Scientist: The target is a DUF559 domain-containing protein from Microbacterium: MDAADLTLRSGLPVPAAAETWAQLGGLVPRDALVAAADAILTRGDAAVEDLRAAAKRLRRRGAADLTTALELARRGAESPRETEVRLILQRAGLPEPELNSDLIDDGRFIARLDLAYRRYRVAVEYDGRQHASMEQFRRDADRWPAIANAGWILVRVLDHHLRNPERDVVAPVRAALISRGWRPGV

The starting design is a 70-residue minibinder: MSKRYSPEEQAKKMEKAYDKMLKEYERLVKKPKKGKKLSGKEKEELEFLTAIKAGSGPIIQRWIDWLKSD

Modelled complex:
């Protein structure tokens, strides 16, 4: 009776997803642990407490990375690219955005925003589609002016922007935040 | 300073981690069949890897597939 049945730490069963996630500690990069944790939380496969218990199990390989990844993990990402963009922004010292939040203006639904800085009315959207359908193009053509008319700045992140994220992701978002009154480092 | 990994790189790292787990599992399963004893650490590792093979493999594959999605 060894590590696999070592007793889930609190005497409670740990969901298979939480234990599987913790078993990857020390075997995959921290970014992968964050992405998997985001997926777990967004799907509802385990609670934060389940992940914490799994990470703190005695003799857990990679416990430091697991703990850090759990601190960075958030519910709400609907793709791994949303997690990637969020981490790029947070590592650059920008504020933490809200995930997949609705923009309501005068009681009307305008859009669901991938990443939102509501205090500053700055939104960040990952769009990996290189060739959107004509139908999607028409919806975007209506959607983007509606966001702007609600007083928001929308920063779009395309796949090729991720090749130089400081220049092509962080700098535009930082500039938008500063234009709306955010102050770095204070 | 931690290196940033794209979802594609993360998926490749998960694939490699899973392959290493399966190879180590096979090595540890074979030791008692060859008349050798497992150390306490090896017993822990075998139970860990047995959980991977018995139930965690499909879960890891689902995350690999998700990391590769657009």
């Amino acid at each position: 009776m060894d590590a696999a049945d070592l007793t889930l730490r609190s005497g409670l069963p740990v969901p298979a997803a939480a234990e599987t996630w913790a078993q990857l500690g020390g075997l995959v990069p921290r970014d992968a642990l964050v992405a998997a944790a985001d997926a777990i939380l967004t799907r509802g496969d385990a609670a934060v407490e389940d992940l914490r218990a799994a990470a703190k199990r005695l003799r857990r390989r990679g416990a430091a990375d697991l703990t850090t990844a759990l601190e960075l993990a958030r519910r709400g990402a609907e793709s791994p690219r949303e997690t990637e963009v969020r981490l790029i922004l947070q590592r650059a010292g920008l504020p933490e955005p809200e995930l997949n939040s609705d923009l309501i203006d005068d009681g009307r639904f305008i859009a669901r925003l991938d990443l939102a800085y509501r205090r500053y009315r700055v939104a960040v959207e990952y769009d990996g589609r290189q060739h959107a359908s004509m139908e999607q193009f028409r919806r975007d053509a209506d959607r983007w002016p509606a966001i702007a008319n609600a007083g928001w700045i929308l920063v779009r992140v395309l796949d090729h922007h991720l090749r130089n994220p400081e220049r092509d992701v962080v700098a535009p978002v930082r500039a938008a935040l500063i234009s709306r009154g955010w102050r770095p480092g204070v | 300073m931690s290196k940033r990994y794209s979802p594609e790189e993360q998926a490749k790292k998960m694939e490699k981690a899973y392959d290493k787990m399966l190879k180590e599992y096979e090595r540890l399963v074979k030791k008692p069949k060859k008349g050798k004893k497992l150390s306490g650490k090896e017993k822990e590792e075998l139970e860990f890897l047995t959980a991977i093979k018995a139930g965690s493999g499909p879960i890891i594959q689902r995350w690999i597939d998700w990391l590769k999605s657009d």

What is the site like?

Colleague: Target Leu24, Ala36 and Ile40 form a nonpolar patch, with charged residues such as Arg57, Arg81 and Glu84 further out. The binder brings two helices and an N-terminal loop. Every structure and outcome here is a computed prediction, not a measurement.

Scientist: How does the mutant Y5P+E44F fare?

Colleague: Binder Tyr5, in that loop, rests on target Pro29 and makes a backbone hydrogen bond to Asp31; binder Glu44, in helix 2, has no stable partner. The mutant ranks worse. Pro5 keeps the packing but has no amide hydrogen to donate, which may explain the lost bond. Phe44 engages nothing.

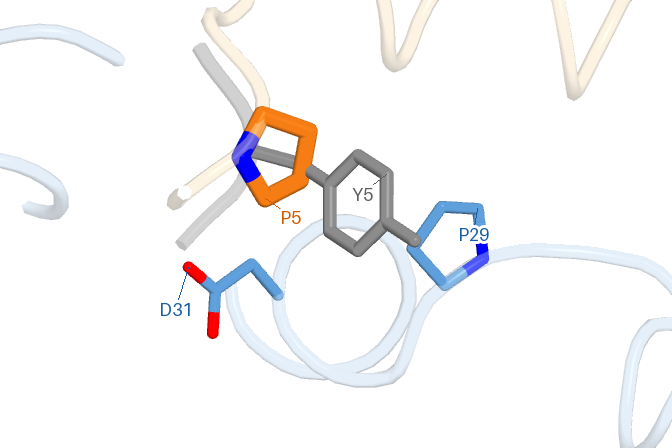
Y5P near target Pro29 and Asp31, with the old side chain gray, the new orange and target residues blue. Throughout, dashed lines are the polar contacts of just the one model drawn; the discussion ignores those that don't recur across predictions.

Scientist: And S6T+K43L?

Colleague: Binder Ser6, in the loop, grazes target Arg81 and Glu84, while Lys43 in helix 2 makes no lasting contact. The ranking hardly moves and the contacts are unchanged, so the parent sequence stays.

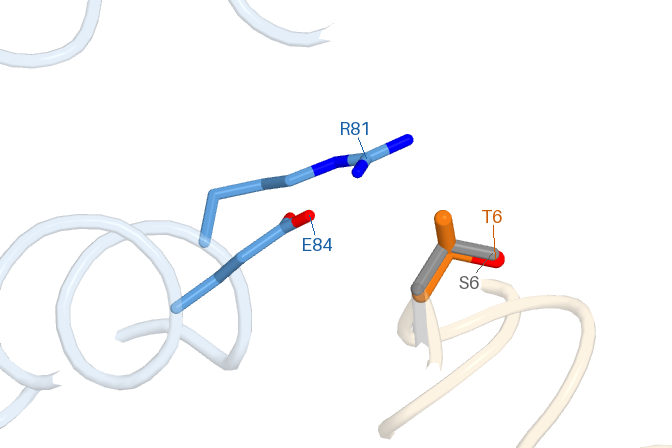
S6T near target Arg81 and Glu84.

Scientist: What about M14L+W63A?

Colleague: Met14, in binder helix 1, touches target Leu24 and Ala32. Trp63, in helix 2, covers target Thr20, Trp21, Leu24, Ala36 and Ile40. Predicted binding is severely impaired, and no reliable pose emerges. Removing the ring probably leaves a cavity, though M14L may contribute.

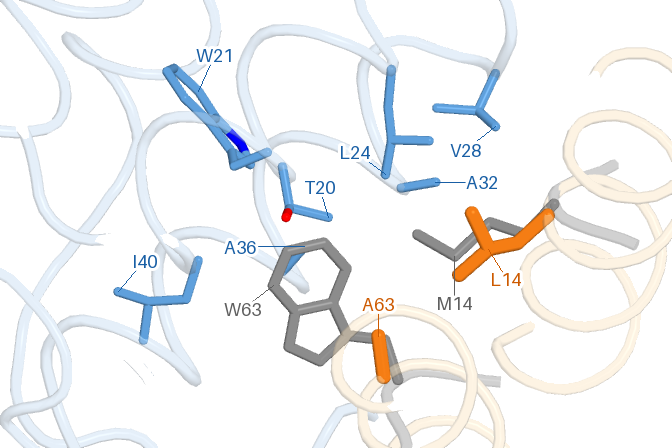
M14L+W63A near target Trp21, Leu24, Ala32 and Ile40.

Scientist: F48L+W63F?

Colleague: Alongside Trp63, this changes Phe48 in helix 2, which lies against target Gln23. It ranks about the same and is not kept. Leu48 adds target Arg57, Phe63 retains all but Thr20, and binder Tyr5 loses its hydrogen bond. A smaller ring seems sufficient.

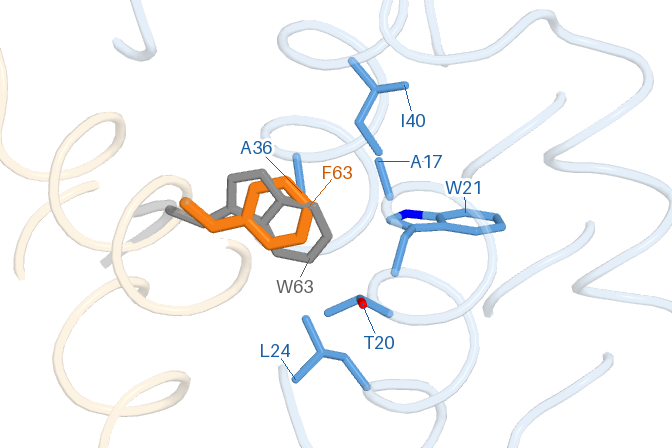
W63F near target Trp21, Leu24, Ala36 and Ile40.

Scientist: What does Y5L+P7F do?

Colleague: It replaces binder Tyr5 and Pro7, which sits early in helix 1 against target Pro80, Arg81 and Glu84. It ranks far worse. Leu5 only brushes target Pro29, while Phe7 leaves Arg81 and adds Asp31, Ala35 and Thr83. Its bulk may shift the helix unfavorably despite the extra contacts.

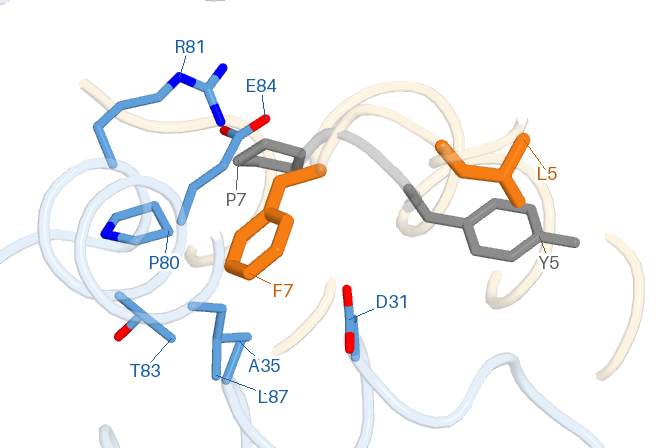
Y5L+P7F near target Asp31, Pro80 and Glu84.

Scientist: And I52T+W63S?

Colleague: Ile52, on the same helix as Trp63, touches target Gln23. The pair is predicted to impair binding. Thr52 hydrogen-bonds to Gln23 and meets target Glu19, but Ser63 scarcely reaches Ala36. The new bond probably cannot repay the lost nonpolar packing.

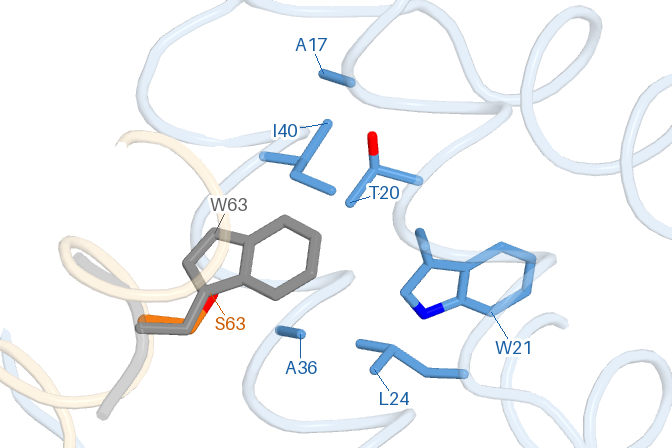
W63S near target Leu24, Ala36 and Ile40.

Scientist: How about P7A+M14R?

Colleague: These alter helix 1 where it meets target Pro80 and Leu24. The mutant ranks far worse, with no dependable placement. Burying a charge beside Leu24 could be costly, as could losing the proline.

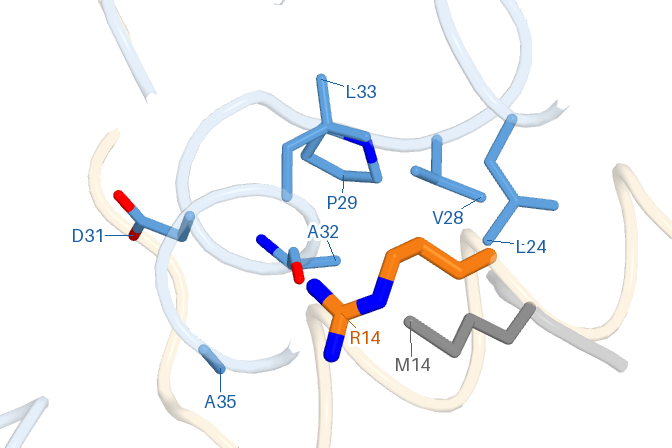
M14R laid onto the parent's pose, near target Leu24, Val28 and Ala32.

Scientist: G55E+W63F?

Colleague: Gly55, in helix 2, has no regular partner, and Trp63 covers the nonpolar patch. This ranks better and becomes the parent sequence. Glu55 touches target Asp2, and Phe63 holds the patch. Glutamate may steady the helix better than glycine, but neither change is tested alone.

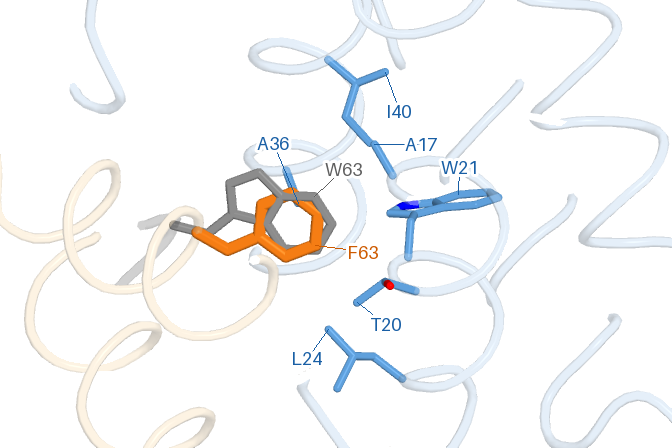
W63F near target Trp21, Leu24, Ala36 and Ile40.

Scientist: What happens with P7H+M14L?

Colleague: Binder Pro7 still meets target Pro80, Arg81 and Glu84; Met14 now lies on target Leu24 and Val28. The ranking is far worse and the pose uncertain. Histidine may fit the proline's space poorly, or branched leucine may not substitute for flexible methionine.

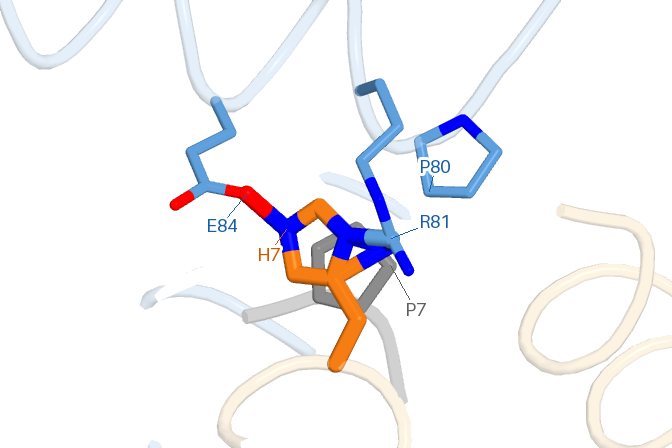
P7H near target Pro80, Arg81 and Glu84.

Scientist: And E45R+D70Q?

Colleague: Glu45, in helix 2, forms a salt bridge with target Arg61, and the binder's terminal Asp70 skims target Ser79. This ranks worse. Arg45 puts a positive charge beside Arg61, so repulsion is a likely cause. Gln70 makes only glancing contacts.

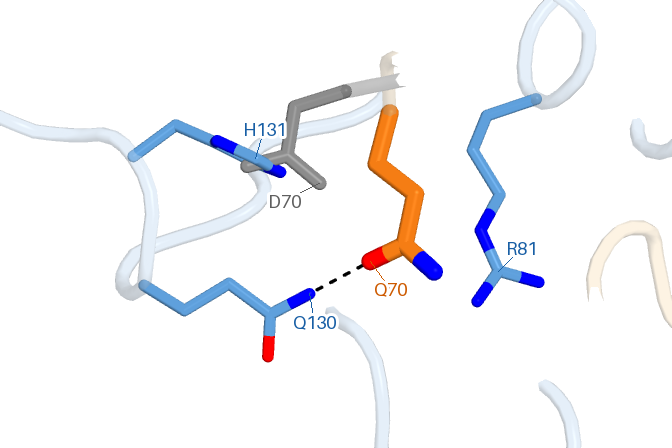
D70Q near target Arg81, Gln130 and His131.

Scientist: What of E45I+W66G?

Colleague: Besides that bridging glutamate, it changes Trp66 in helix 2, which lies across target Ala39, Glu78, Ser79 and Pro80. It is predicted to impair binding greatly, leaving no trustworthy pose. Losing both a charge pair and a broad ring plausibly explains that.

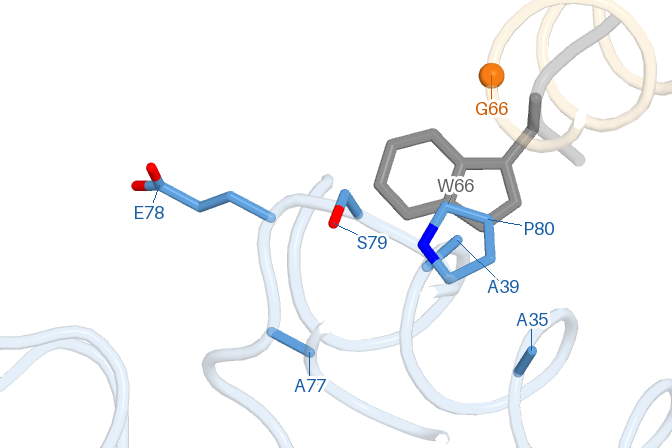
W66G near target Ala39, Ser79 and Pro80.

Scientist: M14D+D70M?

Colleague: Binder Met14 rests on target Leu24 and Val28, while Asp70 is at the fringe. The mutant ranks far worse and cannot be placed reliably. A short, charged side chain on a nonpolar surface is the likelier culprit.

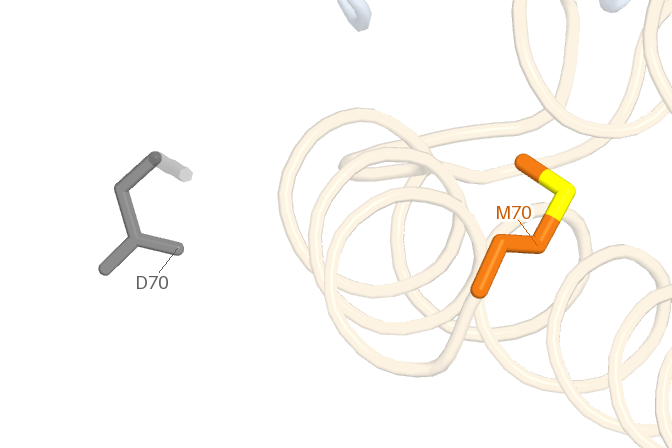
D70M laid onto the parent's pose, with no target residue close enough to draw.

Scientist: How does Q10K+S69L do?

Colleague: Gln10, in helix 1, touches target Asp31 and Ala32; Ser69, in the binder's tail, grazes target Pro80. It ranks level with the parent sequence, which stays. Lys10 keeps only Ala32, and Leu69 settles on Pro80 as binder Pro7 leaves it. Gains and losses may cancel.

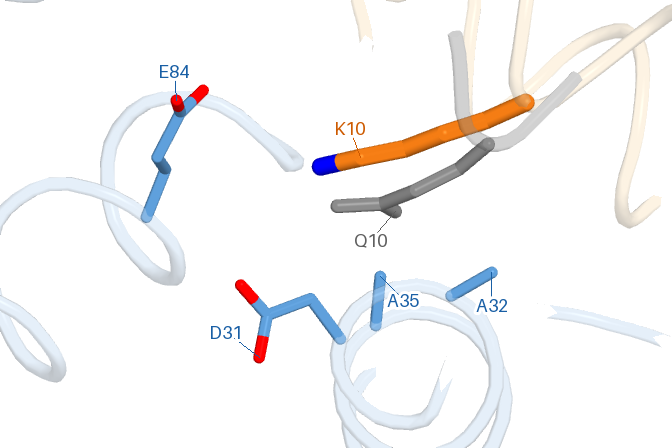
Q10K near target Asp31 and Ala32.

Scientist: And S56Q+W66L?

Colleague: Ser56, in helix 2, hydrogen-bonds to target Thr20 and Gln23, and Trp66 reaches target Ala39 and Pro80. Predicted binding is sharply impaired, with no convincing pose. Glutamine may be too long for its space, or leucine too small to replace the ring.

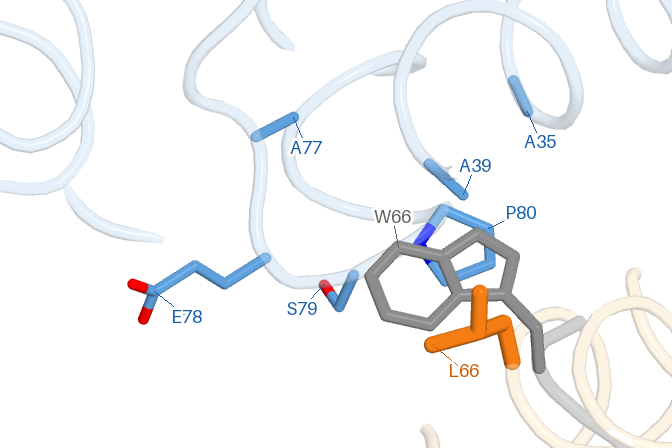
W66L near target Ala39, Ser79 and Pro80.

Scientist: What about E8D+F48L?

Colleague: Glu8, in helix 1, forms a salt bridge with target Arg81; Phe48 touches target Gln23 and Arg61. The mutant ranks better and becomes the parent sequence. Asp8 loses the bridge, Leu48 meets target Glu19 and Arg57, and binder Glu44 pairs with Arg57. Leucine may make room for that pairing, but F48L brings no net gain in the earlier mutant, so the credit is uncertain.

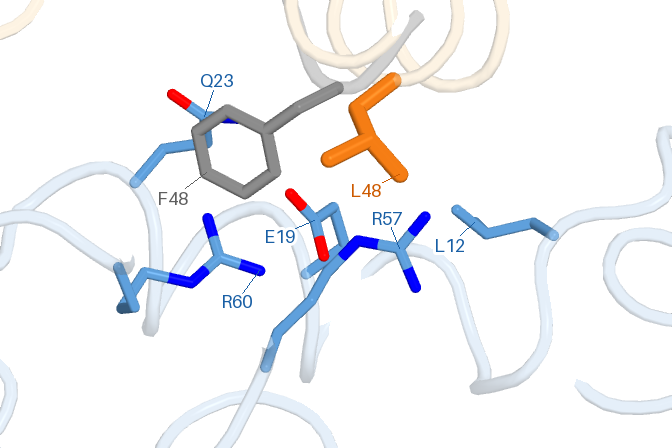
F48L near target Glu19, Gln23 and Arg57, with the old binder laid onto the new pose.

Scientist: I60F+F63Y?

Colleague: In helix 2, Ile60 touches target Thr20, and Phe63 touches Leu24, Ala36 and Ile40. This ranks worse. Phe60 adds target Leu24, and Tyr63 hydrogen-bonds to the backbone of target Ala17. Those gains do not explain the drop; crowding or burying the hydroxyl might.

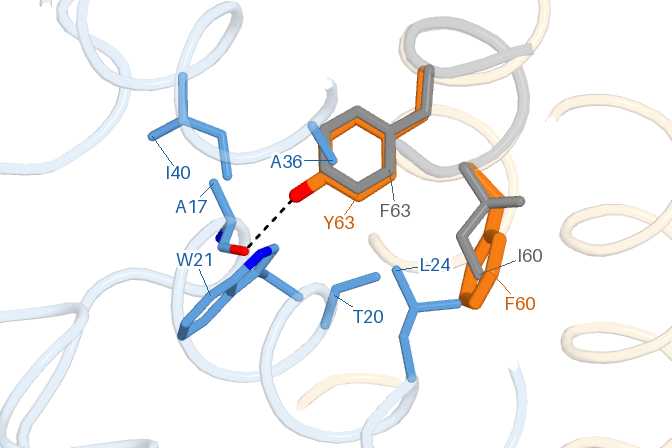
I60F+F63Y near target Ala17, Thr20 and Leu24.

Scientist: And K13H+L48V?

Colleague: Lys13, in helix 1, leans on target Pro29, and Leu48 on target Glu19 and Arg57. The ranking is essentially unchanged, so neither is kept. His13 adds target Val28, while Val48 and binder Glu44 both lose Arg57, perhaps an even trade.

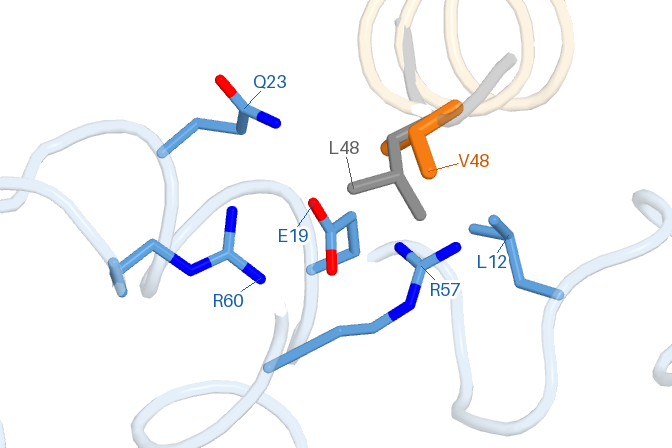
L48V near target Glu19 and Arg57.

Scientist: Which design is best overall?

Colleague: The one carrying E8D+F48L+G55E+W63F, which ranks far better than the start: MSKRYSPDEQAKKMEKAYDKMLKEYERLVKKPKKGKKLSGKEKEELELLTAIKAESGPIIQRFIDWLKSD

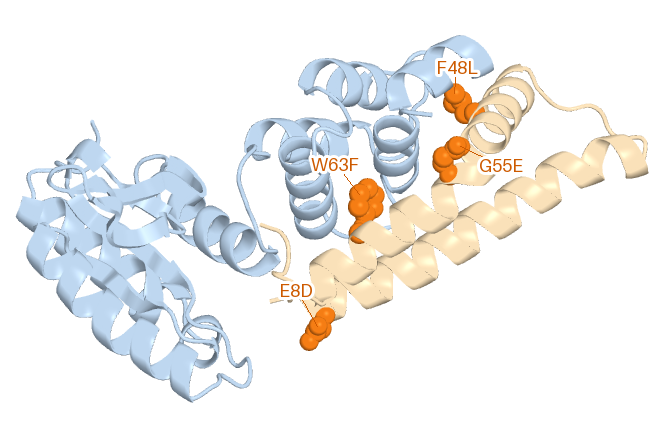
The final complex, target pale blue and binder pale orange, with side chains that differ from the start as orange spheres.

Scientist: So what does this target want?

Colleague: The changes come in pairs, so individual roles are inferred. The predictions favor phenylalanine or tryptophan at binder position 63 against target Leu24, Ala36 and Ile40, with binder Trp66 across target Ala39 and Pro80. Binder Ile52, Ile59 and Ile60 supply nonpolar packing around target Thr20. In helix 1, they favor compact Pro7 and flexible, nonpolar Met14.

At the edges, they favor complementary charges, such as binder Arg4 with target Glu84 and binder Glu44 with target Arg57 and Arg59, and they accommodate binder Leu48 and Glu55. They argue against removing the rings at binder positions 63 and 66, adding bulk at 7, and placing any charge at 14 or a positive one at 45.